The target is a 4Fe-4S ferredoxin from the Asgard group.

Target sequence: MIREKGRLLLVGSCMMSRYPEIVEEHVKRKGGYAILQVCLEETHVNQAGFKIGSIVRYSNLEEVVALTVDGSPHCVQLHFVIEDIKRHFTPDVETDHYVVERGKVHQISPKAVKRARHLSKIQKMFDKG

Starting binder sequence: DSLFFVLDYNNGFALIFEGDDVVIETVDEDEFEEAVKALSKRYSREERRSLRVALRLFRSANQ

Backbone model:
Amino acid sequence: MIREKGRLLLVGSCMMSRYPEIVEEHVKRKGGYAILQVCLEETHVNQAGFKIGSIVRYSNLEEVVALTVDGSPHCVQLHFVIEDIKRHFTPDVETDHYVVERGKVHQISPKAVKRARHLSKIQKMFDKG
Amino acid sequence: DSLFFVLDYNNGFALIFEGDDVVIETVDEDEFEEAVKALSKRYSREERRSLRVALRLFRSANQ
């Protein structure tokens, strides 16, 4: 298991299969990441969150990064899950978020991830300009 | 049904869950390859591709 001060890179199966080169680049950053792949197409979000939370809670992690293909409704859940884990179990862990759109990597702030859970707040942003 | 896998790149450690069951926990490349091959027979899509990528990454992590 991941037992040293470490960094976890959380990916969906789409990311691993479609953009393995991007995953390889990210895993080599900052002295290395352990990869956790989650296949969410048939996994309930609560089951995935419990397993991810257990891994993070019982490992001595500095950082958890979610790296996903943008626009996938299953993969956005990974971003929500690591923020929930940070809030409820491991407040000292750093989180980071990346999405890939048409081969291009975008960094997403934790605030943007949290706001994405609330469609009404997003709608108000468009209404206000 | 649902696959989770962990590759600890720095320690050459691999773990696969299927649903709630641990399928394999190993530091041995041959054990991991055998598990990947067995799982690939039961999965026909994106999961097979991701398993092949996982095996490739595990091999590069073991030097």
């Amino acid at each position: 298991m991941i037992r040293e001060k470490g960094r976890l890179l959380l990916v969906g199966s789409c990311m691993m299969s479609r953009y393995p080169e991007i995953v390889e680049e990210h895993v080599k950053r900052k002295g290395g990441y352990a990869i956790l792949q989650v296949c969410l197409e048939e996994t309930h979000v609560n089951q995935a969150g419990f397993k991810i939370g257990s891994i993070v809670r019982y490992s001595n992690l500095e950082e958890v990064v979610a790296l996903t293909v943008d626009g996938s409704p299953h993969c956005v859940q990974l971003h929500f899950v690591i923020e929930d884990i940070k809030r409820h179990f491991t407040p000292d862990v750093e989180t980071d978020h990346y999405v890939v759109e048409r081969g291009k990597v975008h960094q997403i702030s934790p605030k943007a991830v949290k706001r994405a859970r609330h469609l009404s707040k997003i709608q108000k942003m468009f209404d206000k300009g | 049904d649902s696959l989770f896998f962990v590759l600890d790149y720095n320690n050459g450690f691999a773990l696969i869950f299927e649903g709630d069951d641990v399928v394999i926990e190993t530091v041995d490349e041959d054990e991991f390859e055998e598990a990947v091959k067995a799982l690939s027979k039961r999965y026909s899509r994106e999961e097979r591709r991701s398993l092949r990528v996982a095996l490739r990454l595990f091999r590069s992590a073991n030097q």

All structures here, and all verdicts on whether a replacement strengthens, weakens or maintains binding, are computed rather than measured.

## Design 1

What does N10H+F13I+V53L do to the starting binder?

Prediction: Predicted binding is weaker. Originally, the binder's loop residue Asn10 grazes target Gly31 and Gly32, Phe13 rests on target Met1, and Val53, in helix 2, meets target Met16 and Pro20. The variant has no reliable pose, so the cause is unclear. The start remains the running best.

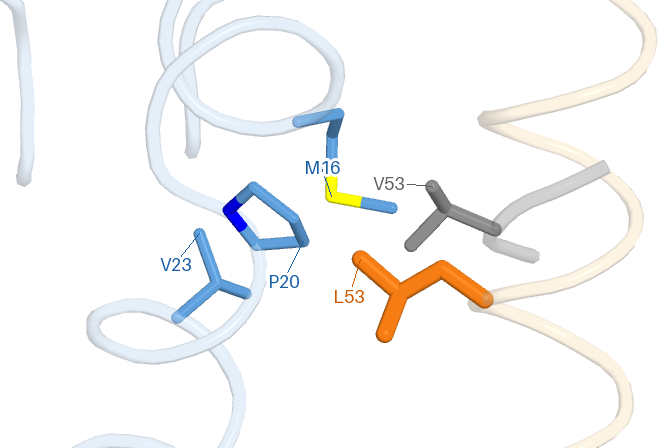
V53L beside target Met16, Pro20 and Val23, with the old side chain gray, the new one orange and target residues blue. In every panel, a dashed line is a polar contact in that particular model; the text follows the consensus of the predictions, so the two can differ.

## Design 2

How does the binder fare with L7I+D8V+E46R?

Prediction: It has weaker predicted binding. In the running best, Leu7 in strand 1 pairs its backbone with target Ile35, and Asp8 touches target Ala34. Binder Glu46 lies against target Ser13 and Cys14, near the like-charged Glu41. Arginine could relieve that repulsion, but its placement is uncertain and the combination brings no benefit.

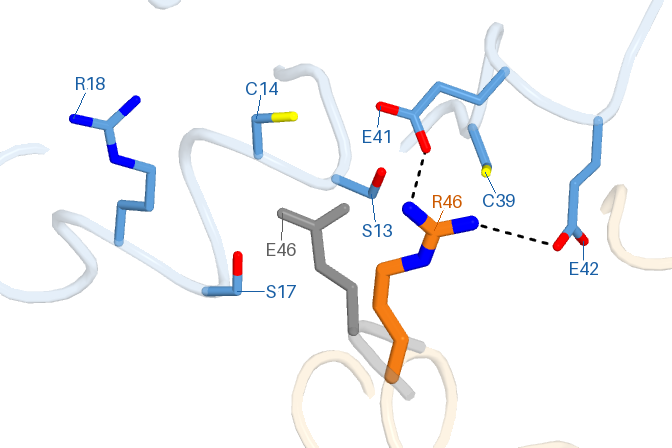
E46R near target Ser13, Cys14, Arg18 and Glu41.

## Design 3

What follows from R45Q+S50T+V53I, all in helix 2?

Prediction: Binding is predicted to weaken. Binder Arg45 has no lasting partner, whereas Ser50 hydrogen-bonds to target Gln37 and Val53 sits on target Met16 and Pro20. Threonine and isoleucine each add a carbon and may crowd this helix face, though no dependable pose confirms it.

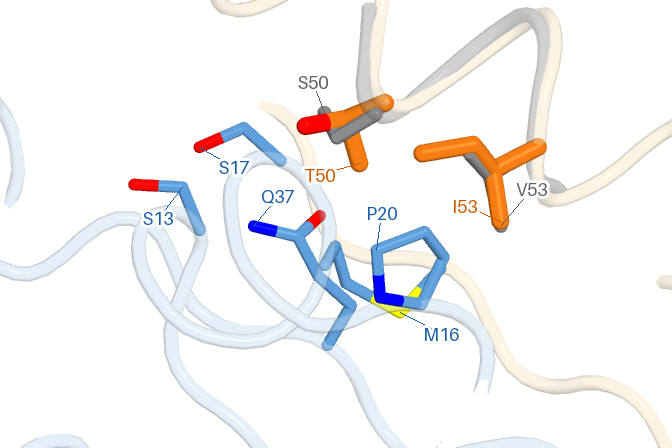
S50T+V53I with target Met16, Pro20 and Gln37.

## Design 4

Does L3V+D21R+R56Q change predicted binding?

Prediction: Yes, predicted binding is weaker. Beforehand, binder Leu3 makes a backbone hydrogen bond with target Cys39, Asp21 has no regular contact, and Arg56 forms a salt bridge with target Glu24. Neutral glutamine cannot keep that charge pair, a plausible cost, although the new contacts are unresolved.

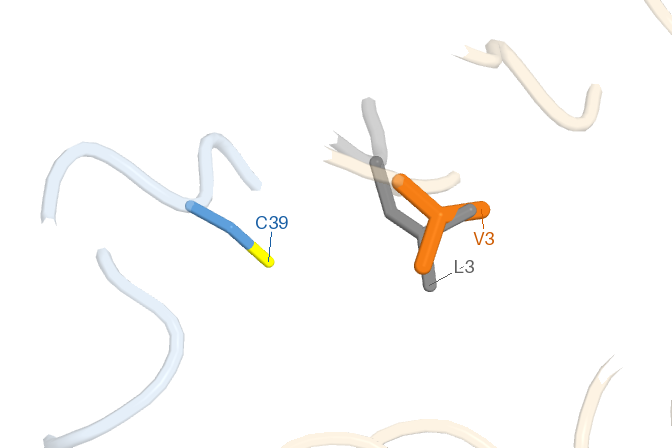
L3V overlaid on the earlier pose, beside target Cys39.

## Design 5

What happens with the strand replacements F4L+L7M+L15V?

Prediction: Modelled binding weakens. The binder's Phe4 lies against target Val38, Thr43, Ala48 and Lys51, Leu7 pairs with the backbone of target Ile35, and Leu15 has no persistent contact. All three stay hydrophobic, so altered shape may matter, but the variant cannot be placed well enough to say where.

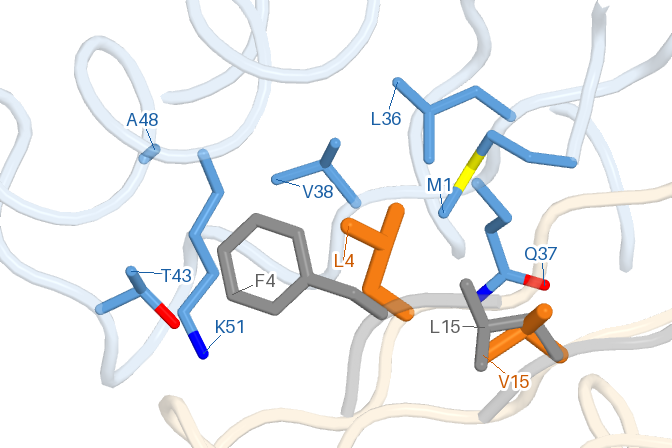
F4L+L15V overlaid on the earlier pose, with target Met1, Val38, Ala48 and Lys51.

## Design 6

How does G19A+E46R+E47L compare with the running best?

Prediction: Its predicted binding is weaker. Binder Gly19 offers a backbone hydrogen bond to target Lys51, and Glu47 touches target Cys39. Both replaced glutamates sit near target Glu41, so removing like charges is apparently not enough in this combination. Where the new side chains settle is unknown.

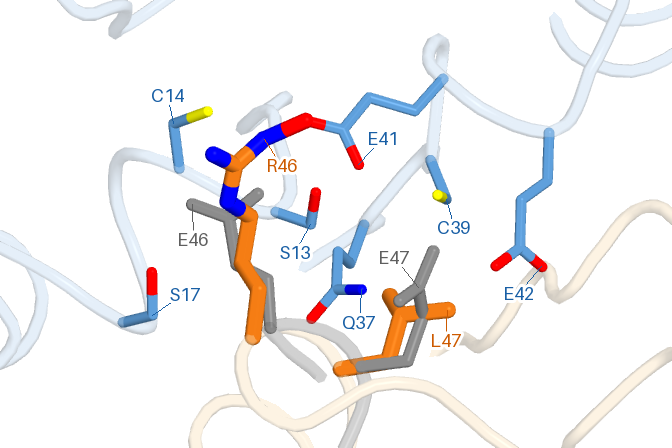
E46R+E47L near target Cys14, Cys39 and Glu41.

## Design 7

What is the effect of L15I+V27T+R45E?

Prediction: Predicted binding is about the same. None of these binder positions consistently touches the target beforehand, which may explain why even a charge reversal is tolerated. The variant's pose is uncertain, and its replacements are not kept.

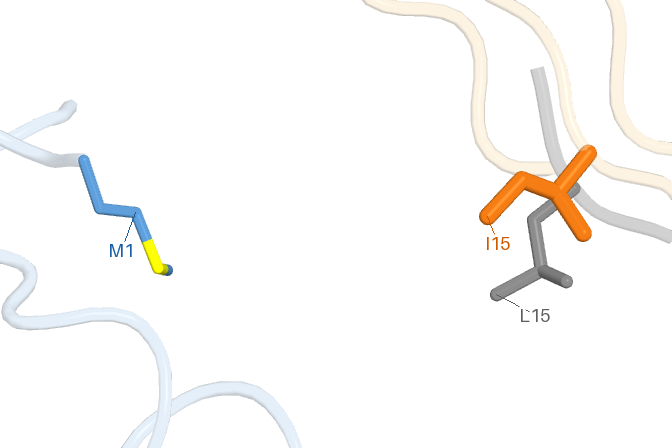
L15I with target Met1.

## Design 8

What does S50G+L57Y in helix 2 do?

Prediction: It gives weaker predicted binding. Glycine removes the hydroxyl that bonds to target Gln37 and tends to loosen helices. Tyrosine puts a ring with a polar tip where binder Leu57 meets target Met16 and Glu24. Without a trustworthy pose, either could be responsible.

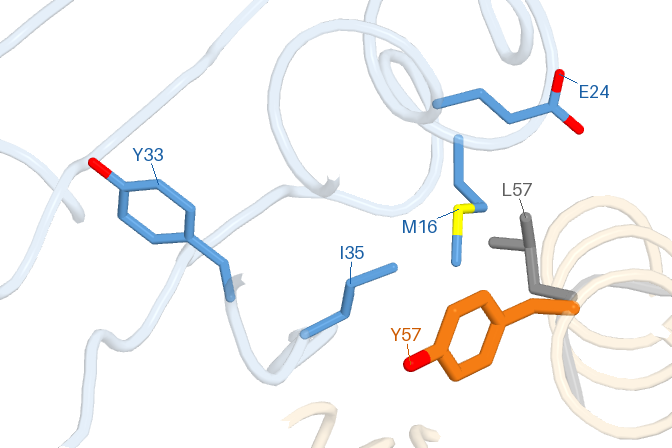
L57Y overlaid on the earlier pose, with target Met16, Glu24 and Ile35.

## Design 9

Where does L3K+V6L+E46K leave the binder?

Prediction: Computed binding is roughly unchanged, and the start stays the running best. Binder Leu3 bonds to target Cys39 through its backbone, which lysine could also do, and leucine could preserve Val6's hydrophobic contact with target Ile2. Lys46 might attract target Glu41, but the model does not settle these contacts.

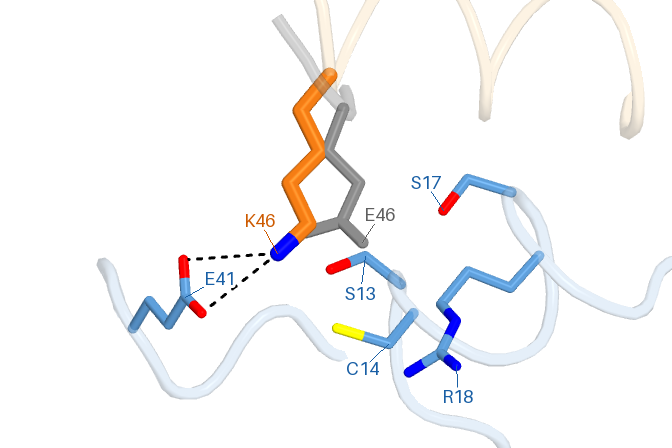
E46K near target Ser13, Cys14, Arg18 and Glu41.

## Design 10

What comes of S2T+F4N near the binder's amino terminus?

Prediction: Predicted binding holds about level, and neither replacement is kept. Binder Ser2 rests on target Thr43, whereas Thr2 only brushes it and Glu42. Asn4 trades the ring's packing for a hydrogen bond to the backbone of target Cys39. Elsewhere, binder Asn10 gains a bond to target Gly32 and binder Glu46 leaves target Cys14. Gains and losses may cancel.

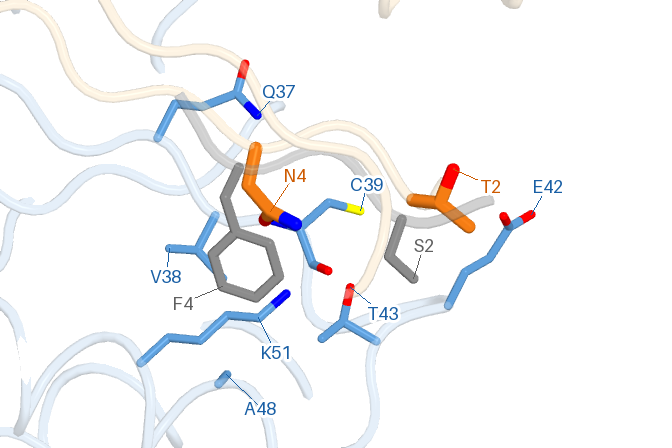
S2T+F4N with target Val38, Cys39, Glu42 and Thr43.

## Design 11

How does the binder respond to E46V+L57M?

Prediction: Weaker binding is predicted. Valine is a poor helix former and offers no polar group to the surface around target Ser13, while methionine is more flexible than the leucine lying on target Met16 and Glu24. Both explanations are tentative, since no clear pose emerges.

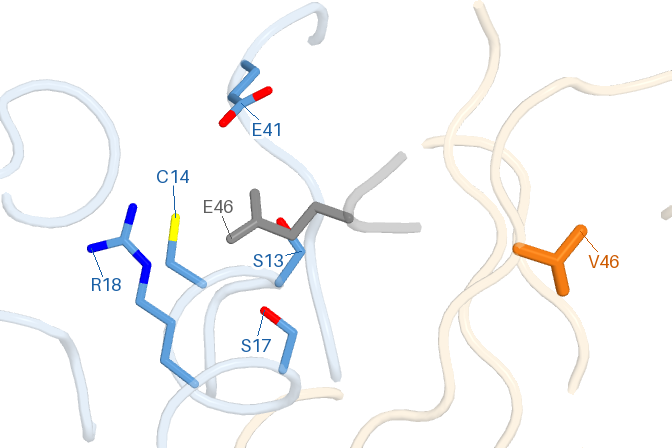
E46V overlaid on the earlier pose, near target Ser13, Cys14 and Glu41.

## Design 12

What results from D1Q+S60R?

Prediction: Predicted binding is stronger, and this becomes the running best. Binder Ser60 has no stable contact, but the longer, positive Arg60 reaches from helix 2 to form a salt bridge with target Glu24. Gln1, like Asp1, only skims target Glu42, so arginine is the likelier contributor, though it is not tested alone. Meanwhile, binder Phe4 gains target Leu36, while Phe13 and Gly19 lose their contacts with target Met1 and Lys51.

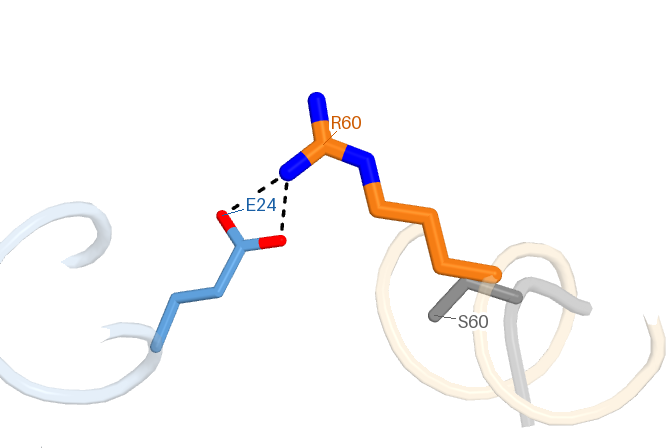
S60R beside target Glu24.

## Design 13

With D1Q+S60R carried forward, what does F4H+F17Y+S50R do?

Prediction: It weakens predicted binding. In the running best, Phe4 covers target Leu36, Val38, Ala48 and Lys51, Phe17 just reaches that lysine, and Ser50 fits against target Ser13 while bonding to Gln37. Arginine may be too large for the serine's place, but the variant's arrangement is undetermined.

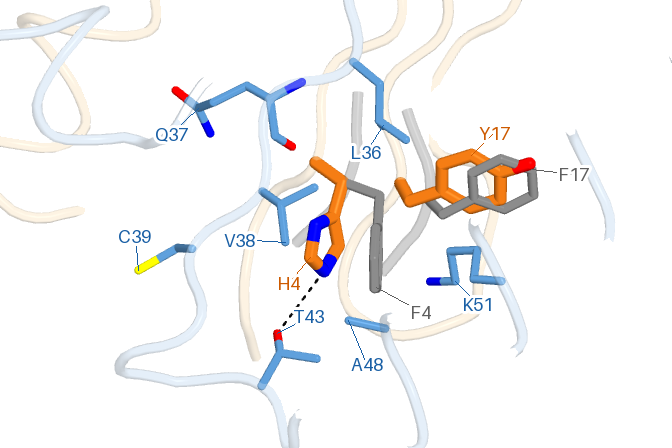
F4H+F17Y with target Leu36, Val38, Ala48 and Lys51.

## Design 14

What is the outcome of E46D+L57Q?

Prediction: Predicted binding is far weaker. Binder Glu46 hydrogen-bonds to the backbone of target Cys14, which the shorter aspartate may not reach. Glutamine puts a polar amide where Leu57 covers the hydrophobic target Met16. No reliable structure separates these possibilities.

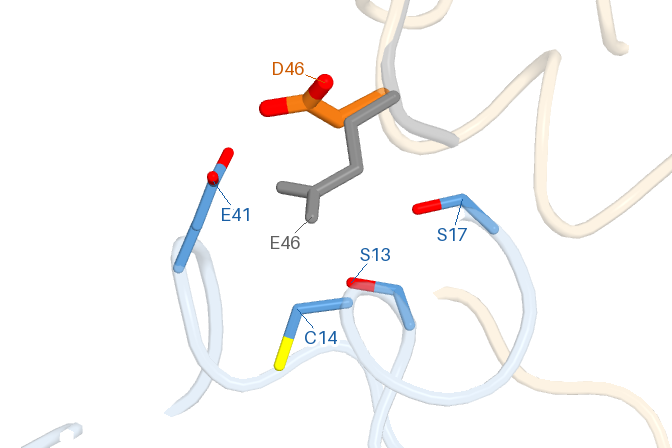
E46D overlaid on the earlier pose, near target Ser13, Cys14 and Ser17.

## Design 15

How does L7R+Y9M turn out?

Prediction: Modelled binding is much weaker. Binder Leu7 both pairs with and leans on target Ile35, while Tyr9 lies against target Val27 and Lys28. A charge beside isoleucine and the loss of a broad ring could each disturb this packing, although the new contacts cannot be assigned.

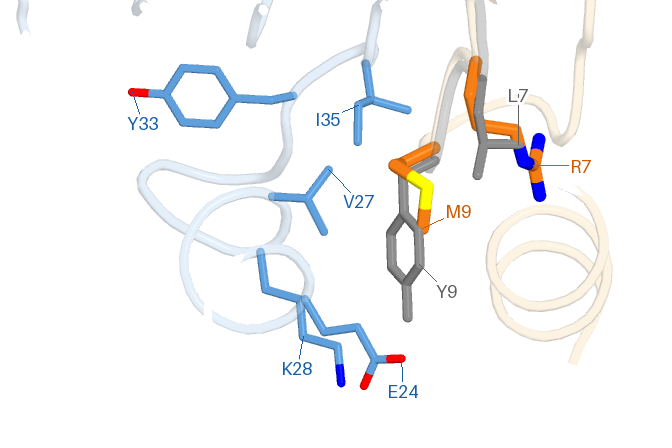
L7R+Y9M with target Val27, Lys28 and Ile35.

## Design 16

What happens with F17W+V27T+L57F?

Prediction: Predicted binding is far stronger, and all three replacements enter the running best. In strand 2, Trp17 lies against target Lys51 and Ile55, where Phe17 hardly reached the lysine. In helix 2, Phe57 keeps leucine's contacts with target Met16 and Glu24 and adds Val23 and Ile35. Binder residue 27 still has no regular partner. The larger rings probably bury more hydrophobic surface, though neither is tested alone.

The pose also shifts. Binder Phe4 leaves target Leu36, Val38 and Ala48 to pair its backbone with Cys39, and binder Phe5 takes over that patch.

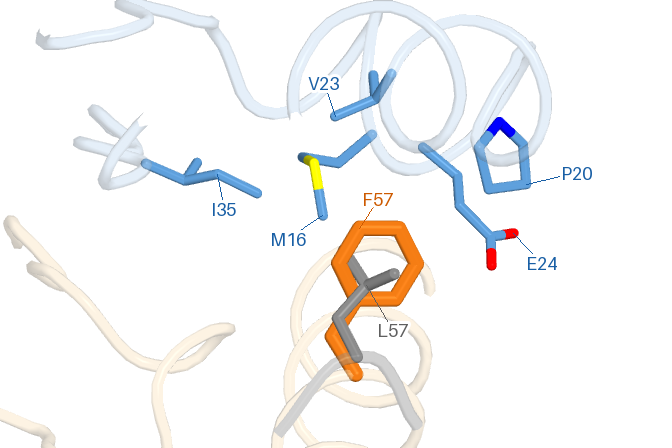
L57F among target Met16, Val23, Glu24 and Ile35.

## Design 17

What does V53I+F57I do to this running best?

Prediction: Much weaker binding is predicted. Binder Ile53 keeps valine's partners, target Met16 and Pro20. Ile57 still meets target Met16, Glu24 and Ile35 but loses Val23, suggesting that the ring's reach matters. The binder also moves, giving up the Phe4 backbone bond to target Cys39 and the Phe5 contact with target Leu36.

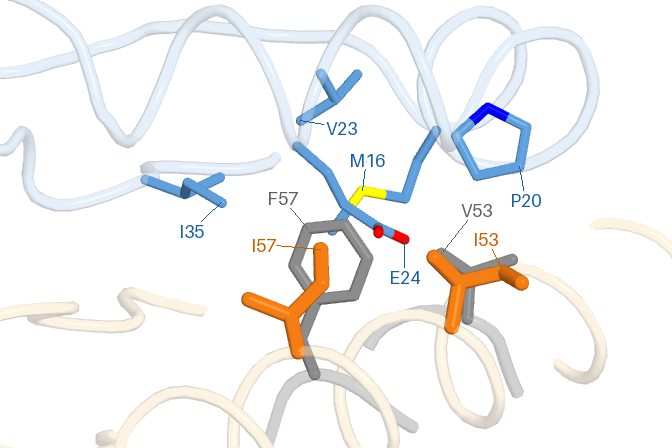
V53I+F57I with target Met16, Pro20, Val23 and Ile35.

## Design 18

How does E46D+R49E in helix 2 fare?

Prediction: Its predicted binding is far weaker. Local contacts do not explain this: Asp46 keeps glutamate's hydrogen bond to target Ser17 and salt bridge with target Arg18, and Glu49 touches Ser17 as arginine did. The cost may lie in a shifted pose, which again breaks the contacts of binder Phe4 with target Cys39 and binder Phe5 with target Leu36.

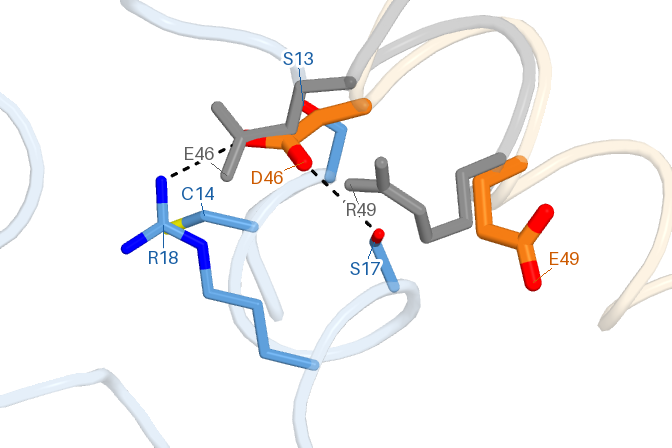
E46D+R49E near target Ser13, Cys14, Ser17 and Arg18.

## Design 19

What follows from L7M+E46L+F57M?

Prediction: Computed binding is much weaker. Leucine cannot reproduce the polar bonds of binder Glu46 to target Ser17 and Arg18. Flexible methionines replace Leu7, which rests on target Leu36, and the Phe57 ring. Any of these may contribute, as the variant finds no convincing pose.

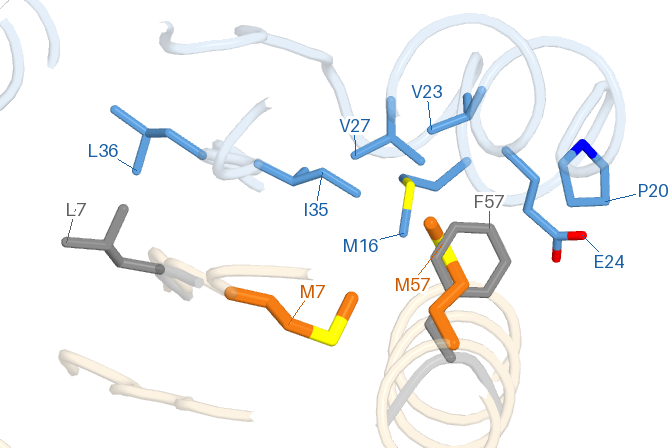
L7M+F57M with target Met16, Val23, Ile35 and Leu36.

## What the predictions favor

Design 16 is the overall best, carrying D1Q+F17W+V27T+L57F+S60R. Its interface is confidently modelled, and its predicted binding is far stronger than the start's.

Final binder sequence: QSLFFVLDYNNGFALIWEGDDVVIETTDEDEFEEAVKALSKRYSREERRSLRVALRFFRRANQ

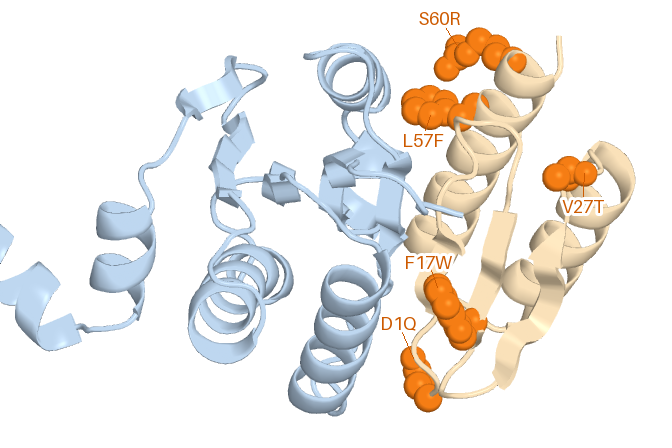
The final complex, with the target pale blue, the binder pale orange and side chains that differ from the start as orange spheres.

The predictions favor a binder that pairs a strand with the target, using the backbones of Phe4, Val6 and Asp8 against target Cys39, Gln37 and Ile35. Aromatic side chains suit the surfaces alongside. Binder Phe5 covers the patch around target Leu36, Val38 and Ile52, Trp17 reaches target Lys51 and Ile55, and Phe57 spans target Met16, Val23 and Ile35, with the compact Val53 on target Pro20.

They also favor polar partners along helix 2: a small hydroxyl side chain at Ser50 for target Ser13 and Gln37, glutamate at 46 for target Ser17 and Arg18, and a long positive side chain at 60 for target Glu24.

The predictions discourage trading Phe57 for a nonaromatic residue, enlarging Val53, replacing Ser50 or Leu7, and altering Glu46 in the final pose. Each warning rests on combined replacements, so the part played by any single position remains an inference.